Client: What surface of the target does this antibody Fv cover?

Consultant: The target is a PilZ domain-containing protein from Gammaproteobacteria. The Fv covers a patch of helices, loops and neighbouring strands, with several aromatic side chains on offer. All structures and binding outcomes here come from computation, not measurement.

Client: The target sequence is: MALSMGGNSIINVSIPNKNILYASYMPFVTDGGLFVRTNKKHNLGDEVFLLIDLIDEEEKIPVTGKVVWISPVNQGSRVQGVGIQFSPADSAKAKEKVLKYLAGLLEGNTQPTFTM

The starting design is: VH: EVQLQQSGPELVQPGASVKISCKTSGYTFTDLPVHWVKQSHGKSLEWIGGINLIPDLISYKQSFKDKATLTVDKSSSTAYMELNSLTSEDSAVYYCATGIMEYWGQGTLVTVSA VL: DILLTQSPAILSVSPGERVSFSCRASQSVEIYLHWFQQRINGSPRLLIEYAKKSASGIPSRFSGSGSGTDFTLTINSVESEDIADYYCQQSKTPLLTFGSGTKLEIK

How do we name residues?

Consultant: Numbering is sequential along each chain. Binder residues carry VH or VL, and unlabelled ones belong to the target.

Client: VH I54, in CDR-H2, rests on the target's F35. Would the VH I54K mutant be expected to bind less well than the starting design?

Consultant: Yes, far less well. No reliable pose emerges, so its contacts are unknown. A long, charged lysine probably suits neither the F35 ring nor the positive R37 nearby.

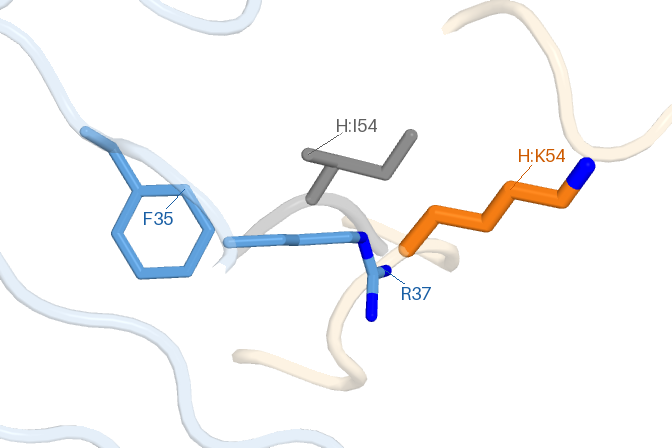
VH I54K laid onto the earlier pose near F35 and R37, with the old side chain gray, the new one orange and target residues blue. Here and below, any dashes link polar atoms that lie close in one sampled model; the text follows the consensus of the predictions, so the two can differ.

Client: VL Y32 in CDR-L1 packs against Y25, P27 and L99. VL K92 in CDR-L3 touches P27 and forms a backbone hydrogen bond with F28. Is VL Y32F+K92F predicted to be worse at binding?

Consultant: No, it's far better, and becomes the best design so far. VL F32 keeps the same partners, while VL F92 lies against both P27 and F28, without the backbone bond. Shedding a hydroxyl and a charge plausibly suits this hydrophobic patch, though neither change can take the credit alone.

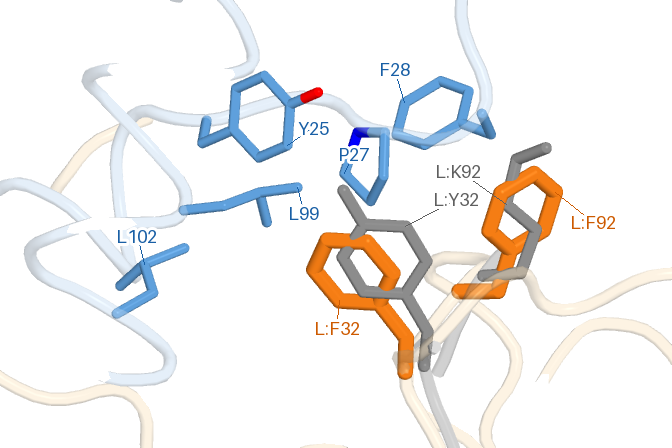
VL Y32F+K92F with Y25, P27, F28, L99 and L102.

Client: Carrying that pair forward, VH D31 in CDR-H1 sits against I20. Is VH D31Y predicted to be the better binder?

Consultant: No, it's predicted worse. The tyrosine still meets I20 but finds no new partner. With N17, N19 and R37 around it, this spot may prefer a small, negatively charged side chain.

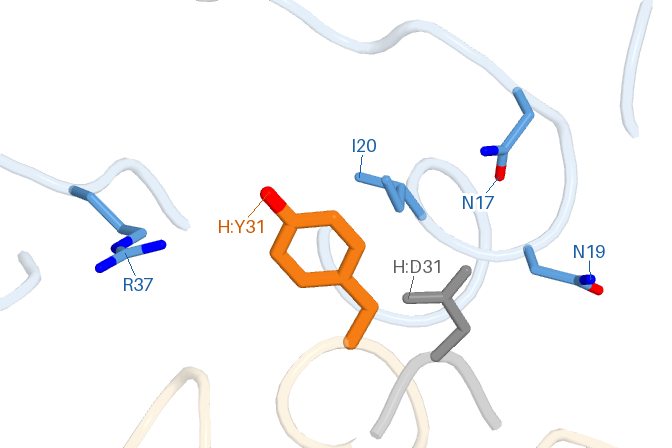
VH D31Y with N17, N19, I20 and R37.

Client: VH G99 in CDR-H3 only grazes Y22. Is predicted binding preserved, improved or reduced following VH G99S?

Consultant: Preserved. Serine also just brushes Y22, so a small side chain seems to fit without adding anything. The glycine stays.

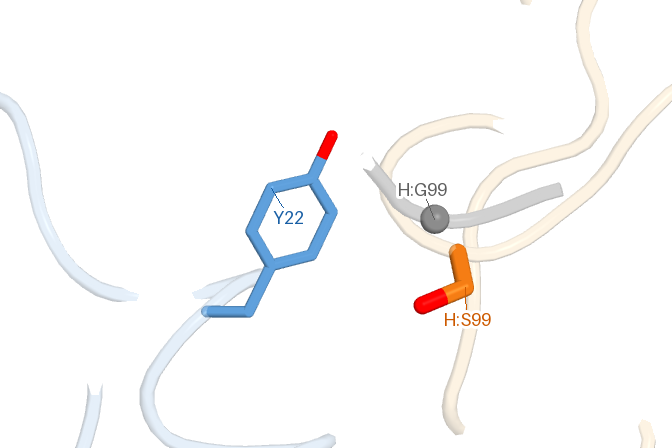
VH G99S beside Y22.

Client: Take those same positions, beside I20 and Y22. Does VH D31R+G99Y weaken or strengthen the modelled grip?

Consultant: It weakens it. VH R31 touches I20 and VH Y99 now packs against Y22, but the binder shifts and VH P55 loses W69. The added bulk or the reversed charge could be responsible.

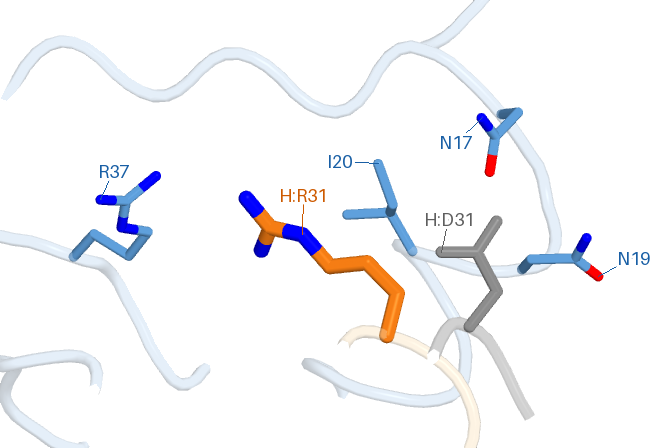
VH D31R with N17, N19, I20 and R37.

Client: Back to VH I54, against F35. Would VH I54V be expected to bind less well than the best design so far?

Consultant: No, it would bind better, so we keep it. Valine retains F35, adds A23 and makes a backbone hydrogen bond to R37, while VH N52 gains a hydrogen bond to the A23 backbone. A slightly smaller hydrophobic side chain apparently lets the loop settle closer.

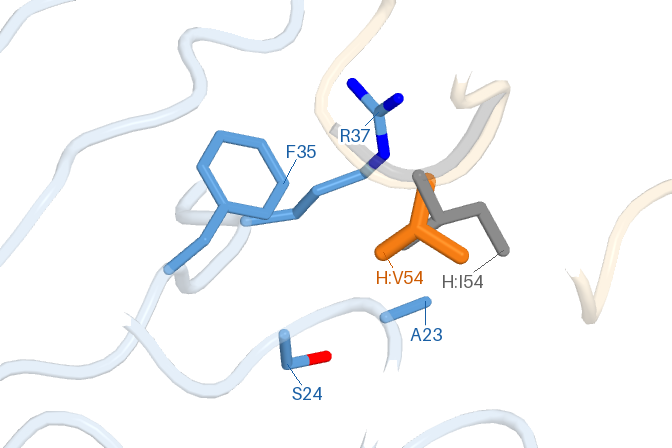
VH I54V with A23, S24, F35 and R37.

Client: VH E102 in CDR-H3 has no lasting contact with the target. Is VH E102Q predicted to be worse at binding?

Consultant: Yes, worse. The glutamine skims N19, and VH V54 loses its A23 contact and its bond to R37. The negative charge may help position the binder, but the local contacts don't explain that distant effect.

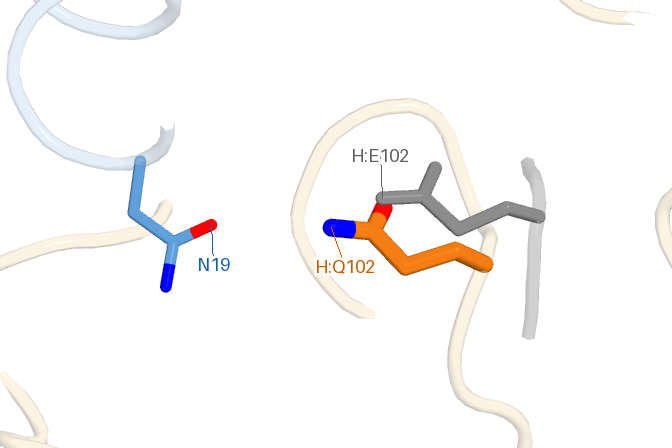
VH E102Q near N19.

Client: VL Y50 in CDR-L2 lies against L102 and A103. Is VL Y50D predicted to be the better binder?

Consultant: No, it's predicted far worse. The aspartate leaves that pair to touch and hydrogen-bond with Y22, and the pose moves. VH P55 picks up A23 and S24, but VH P33 loses Y22, and VH N52 and VH V54 lose A23. The ring probably braces the binder on a nonpolar helix surface that a short acid cannot cover.

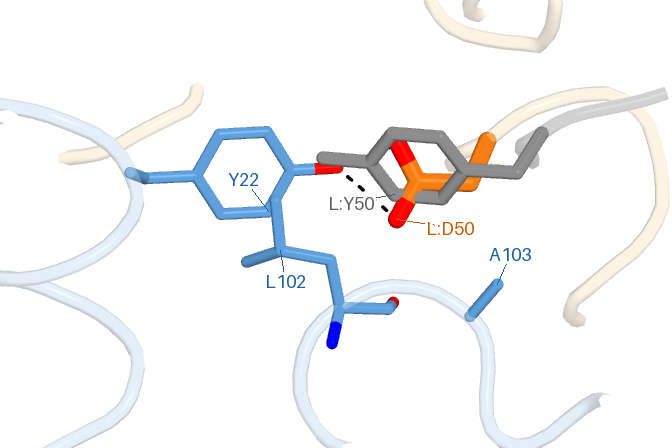
VL Y50D with Y22, L102 and A103.

Client: VH L53 in CDR-H2 makes only glancing contact with R37. Is predicted binding preserved, improved or reduced following VH L53D?

Consultant: Reduced. The aspartate forms no salt bridge with R37, nor any other stable contact. VH N52 loses its bond to A23, and VH V54 loses A23 and R37. The leucine may support the loop shape its neighbours need.

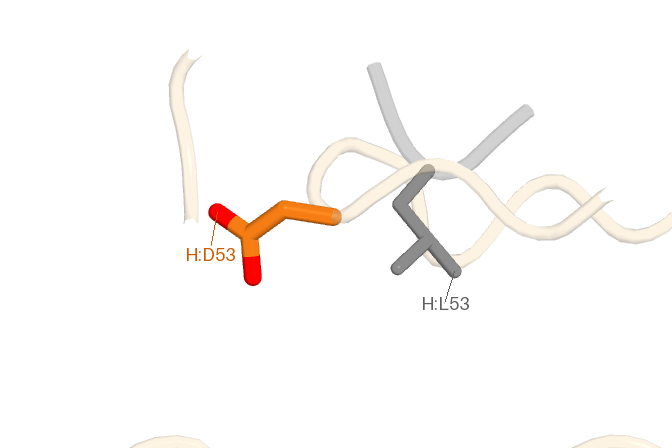
VH L53D, with no target residue close enough to be drawn.

Client: VH V54 contacts A23, F35 and R37, and VL F32 covers Y25, P27 and L99. Does VH V54W + VL F32Y weaken or strengthen the modelled grip?

Consultant: It weakens it. The tryptophan spreads over I20, A23, S24, F35 and R37 and hydrogen-bonds to S24, yet VL Y32 keeps only P27. W69 passes from VH P55 to VH L57. The large ring may displace the binder, or the restored hydroxyl may cost it, so broader contact at one position guarantees little.

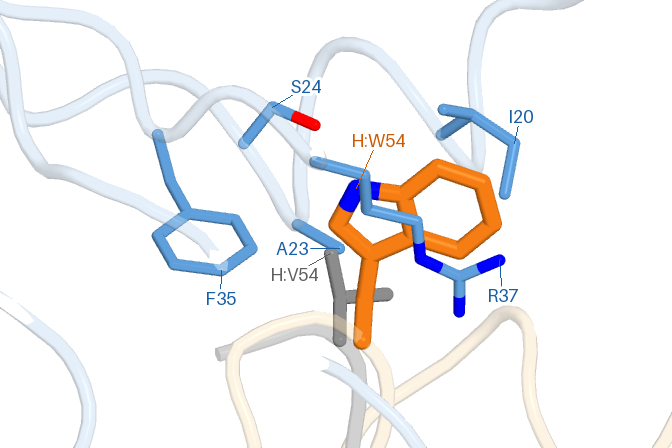
VH V54W with I20, A23, S24, F35 and R37.

Client: VH P55 in CDR-H2 packs against F35 and W69. Would VH P55M be expected to bind less well?

Consultant: No, it would bind better, and it becomes the best design so far. Methionine keeps both partners, and its flexible side chain may fit their rings more closely. That is tentative, since the contacts show no clear gain: VH V54 loses F35, and framework residue VL E49 loses its salt bridge with K18.

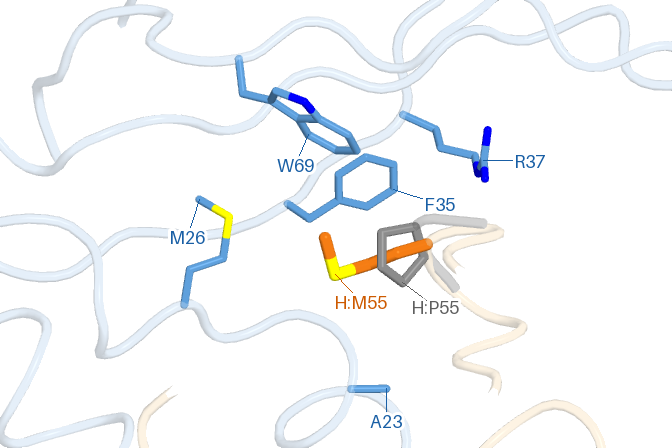
VH P55M with A23, M26, F35, R37 and W69.

Client: VH D31 now hydrogen-bonds to N17 as well as touching I20, and VL F92 covers P27 and F28. Is VH D31G + VL F92G predicted to be worse at binding?

Consultant: Yes, far worse. VH G31 hardly reaches N19, I20 and A23, and VL G92 only grazes P27 and F28. The VL E49 bridge to K18 returns, but seemingly cannot offset the lost hydrogen bond and aromatic packing.

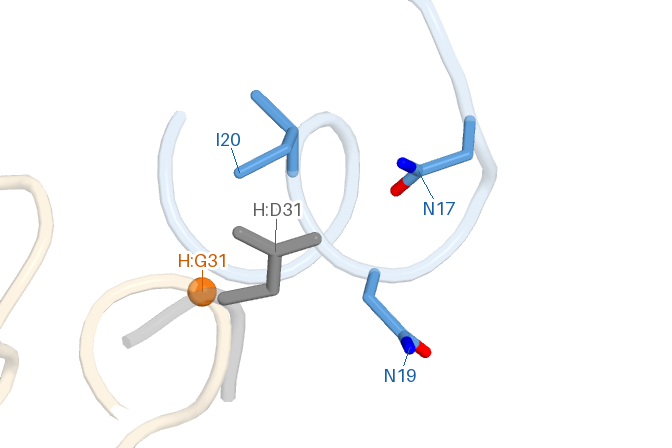
VH D31G with N17, N19 and I20.

Client: VH M55 sits on F35 and W69, and VL P94 in CDR-L3 on F28. Is VH M55W + VL P94F predicted to be the better binder?

Consultant: No, it's predicted worse. VL F94 still meets F28. The tryptophan leaves W69 to VH L57, lying against S24, F35, V36 and R37 and hydrogen-bonding to S24, while VH D56 loses a salt bridge with R37. Crowding in CDR-H2 is plausible, though losing the VL proline could also matter.

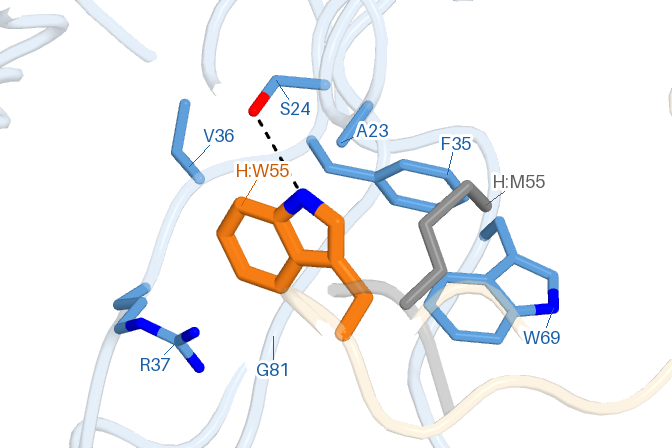
VH M55W with A23, S24, F35, V36, R37, W69 and G81.

Client: VH D31 contacts N17 and I20, and VH I100 in CDR-H3 packs against Y22. Is predicted binding preserved, improved or reduced following VH D31F+I100D?

Consultant: Reduced. The new side chains still touch I20 and Y22 respectively, and VL K53 gains A103, but the N17 hydrogen bond is gone. Both look mismatched: a nonpolar ring near asparagines, and a charge against an aromatic ring.

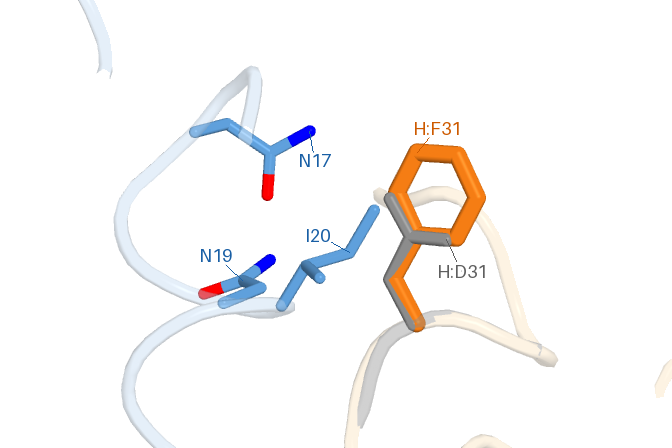
VH D31F with N17, N19 and I20.

Client: Again VL F92, on P27 and F28. Does VL F92Y weaken or strengthen the modelled grip?

Consultant: Neither, it is essentially unchanged, so phenylalanine stays. Tyrosine keeps both contacts and adds a hydrogen bond to the P27 backbone. The ring likely does the work, with the new bond merely replacing one to water.

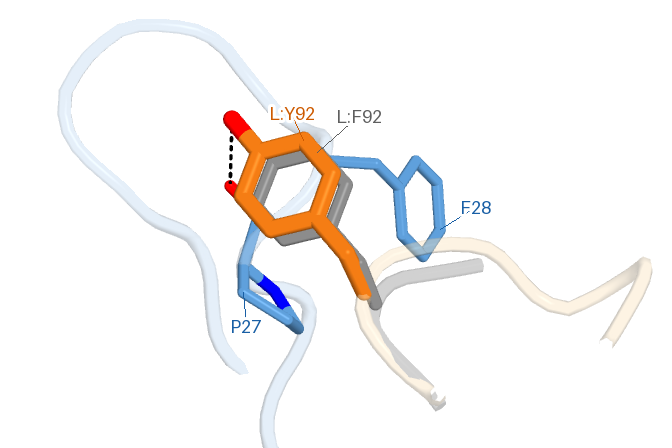
VL F92Y with P27 and F28.

Client: VH V54 touches A23 and bonds through its backbone to R37, while VL S91 in CDR-L3 brushes Y22 and P27. Would VH V54N + VL S91Y be expected to bind less well?

Consultant: Yes, far less well. The asparagine keeps those contacts and adds hydrogen bonds to S24 and the A23 backbone. VL Y91 packs and hydrogen-bonds with Y22, VH G99 gains a backbone bond to Y22, and VH M55 reaches M26, while VH D31 loses N17. These contacts hardly explain so large a drop. Burying polar groups or crowding Y22 may be the cost.

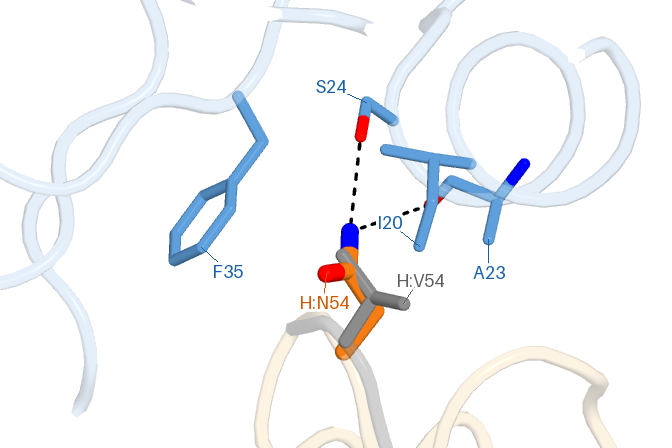
VH V54N with I20, A23, S24 and F35.

Client: Which design comes out best overall?

Consultant: The one carrying VH I54V+P55M and VL Y32F+K92F. It is predicted to bind far better than the start, with a confidently modelled interface. Its sequence is: VH: EVQLQQSGPELVQPGASVKISCKTSGYTFTDLPVHWVKQSHGKSLEWIGGINLVMDLISYKQSFKDKATLTVDKSSSTAYMELNSLTSEDSAVYYCATGIMEYWGQGTLVTVSA VL: DILLTQSPAILSVSPGERVSFSCRASQSVEIFLHWFQQRINGSPRLLIEYAKKSASGIPSRFSGSGSGTDFTLTINSVESEDIADYYCQQSFTPLLTFGSGTKLEIK

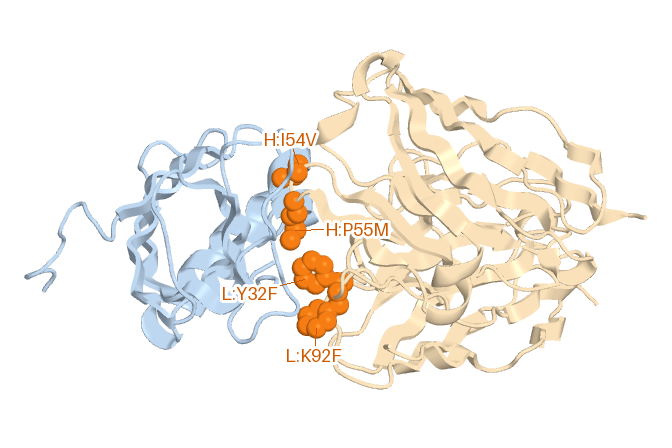
The final complex, with the target pale blue, the binder pale orange and side chains that differ from the start as orange spheres.

Client: So what does this target want from a binder?

Consultant: The predictions favor aromatic cover from VL: phenylalanine at VL 32 over Y25, P27 and L99, phenylalanine or tyrosine at VL 92 over P27 and F28, and VL Y50 against L102 and A103. In CDR-H2 they favor modest hydrophobic side chains, with VH V54 at A23 and VH M55 on F35 and W69, supported by VH L53. VH P33 and VH I100 pack against Y22, and VH 99 can stay small.

They also favor keeping VH D31 and VH E102 acidic. Further polar contacts link VH N52 to A23, VH D56 to R37 and VL E30 to K95.

They disfavor charge at VH 53, VH 54 and VL 50. Tryptophan in CDR-H2 and extra rings beside Y22 look risky too, though those appear only in paired changes. Extra hydrogen bonds alone do not ensure better predicted binding, and a snug hydrophobic fit seems to matter more.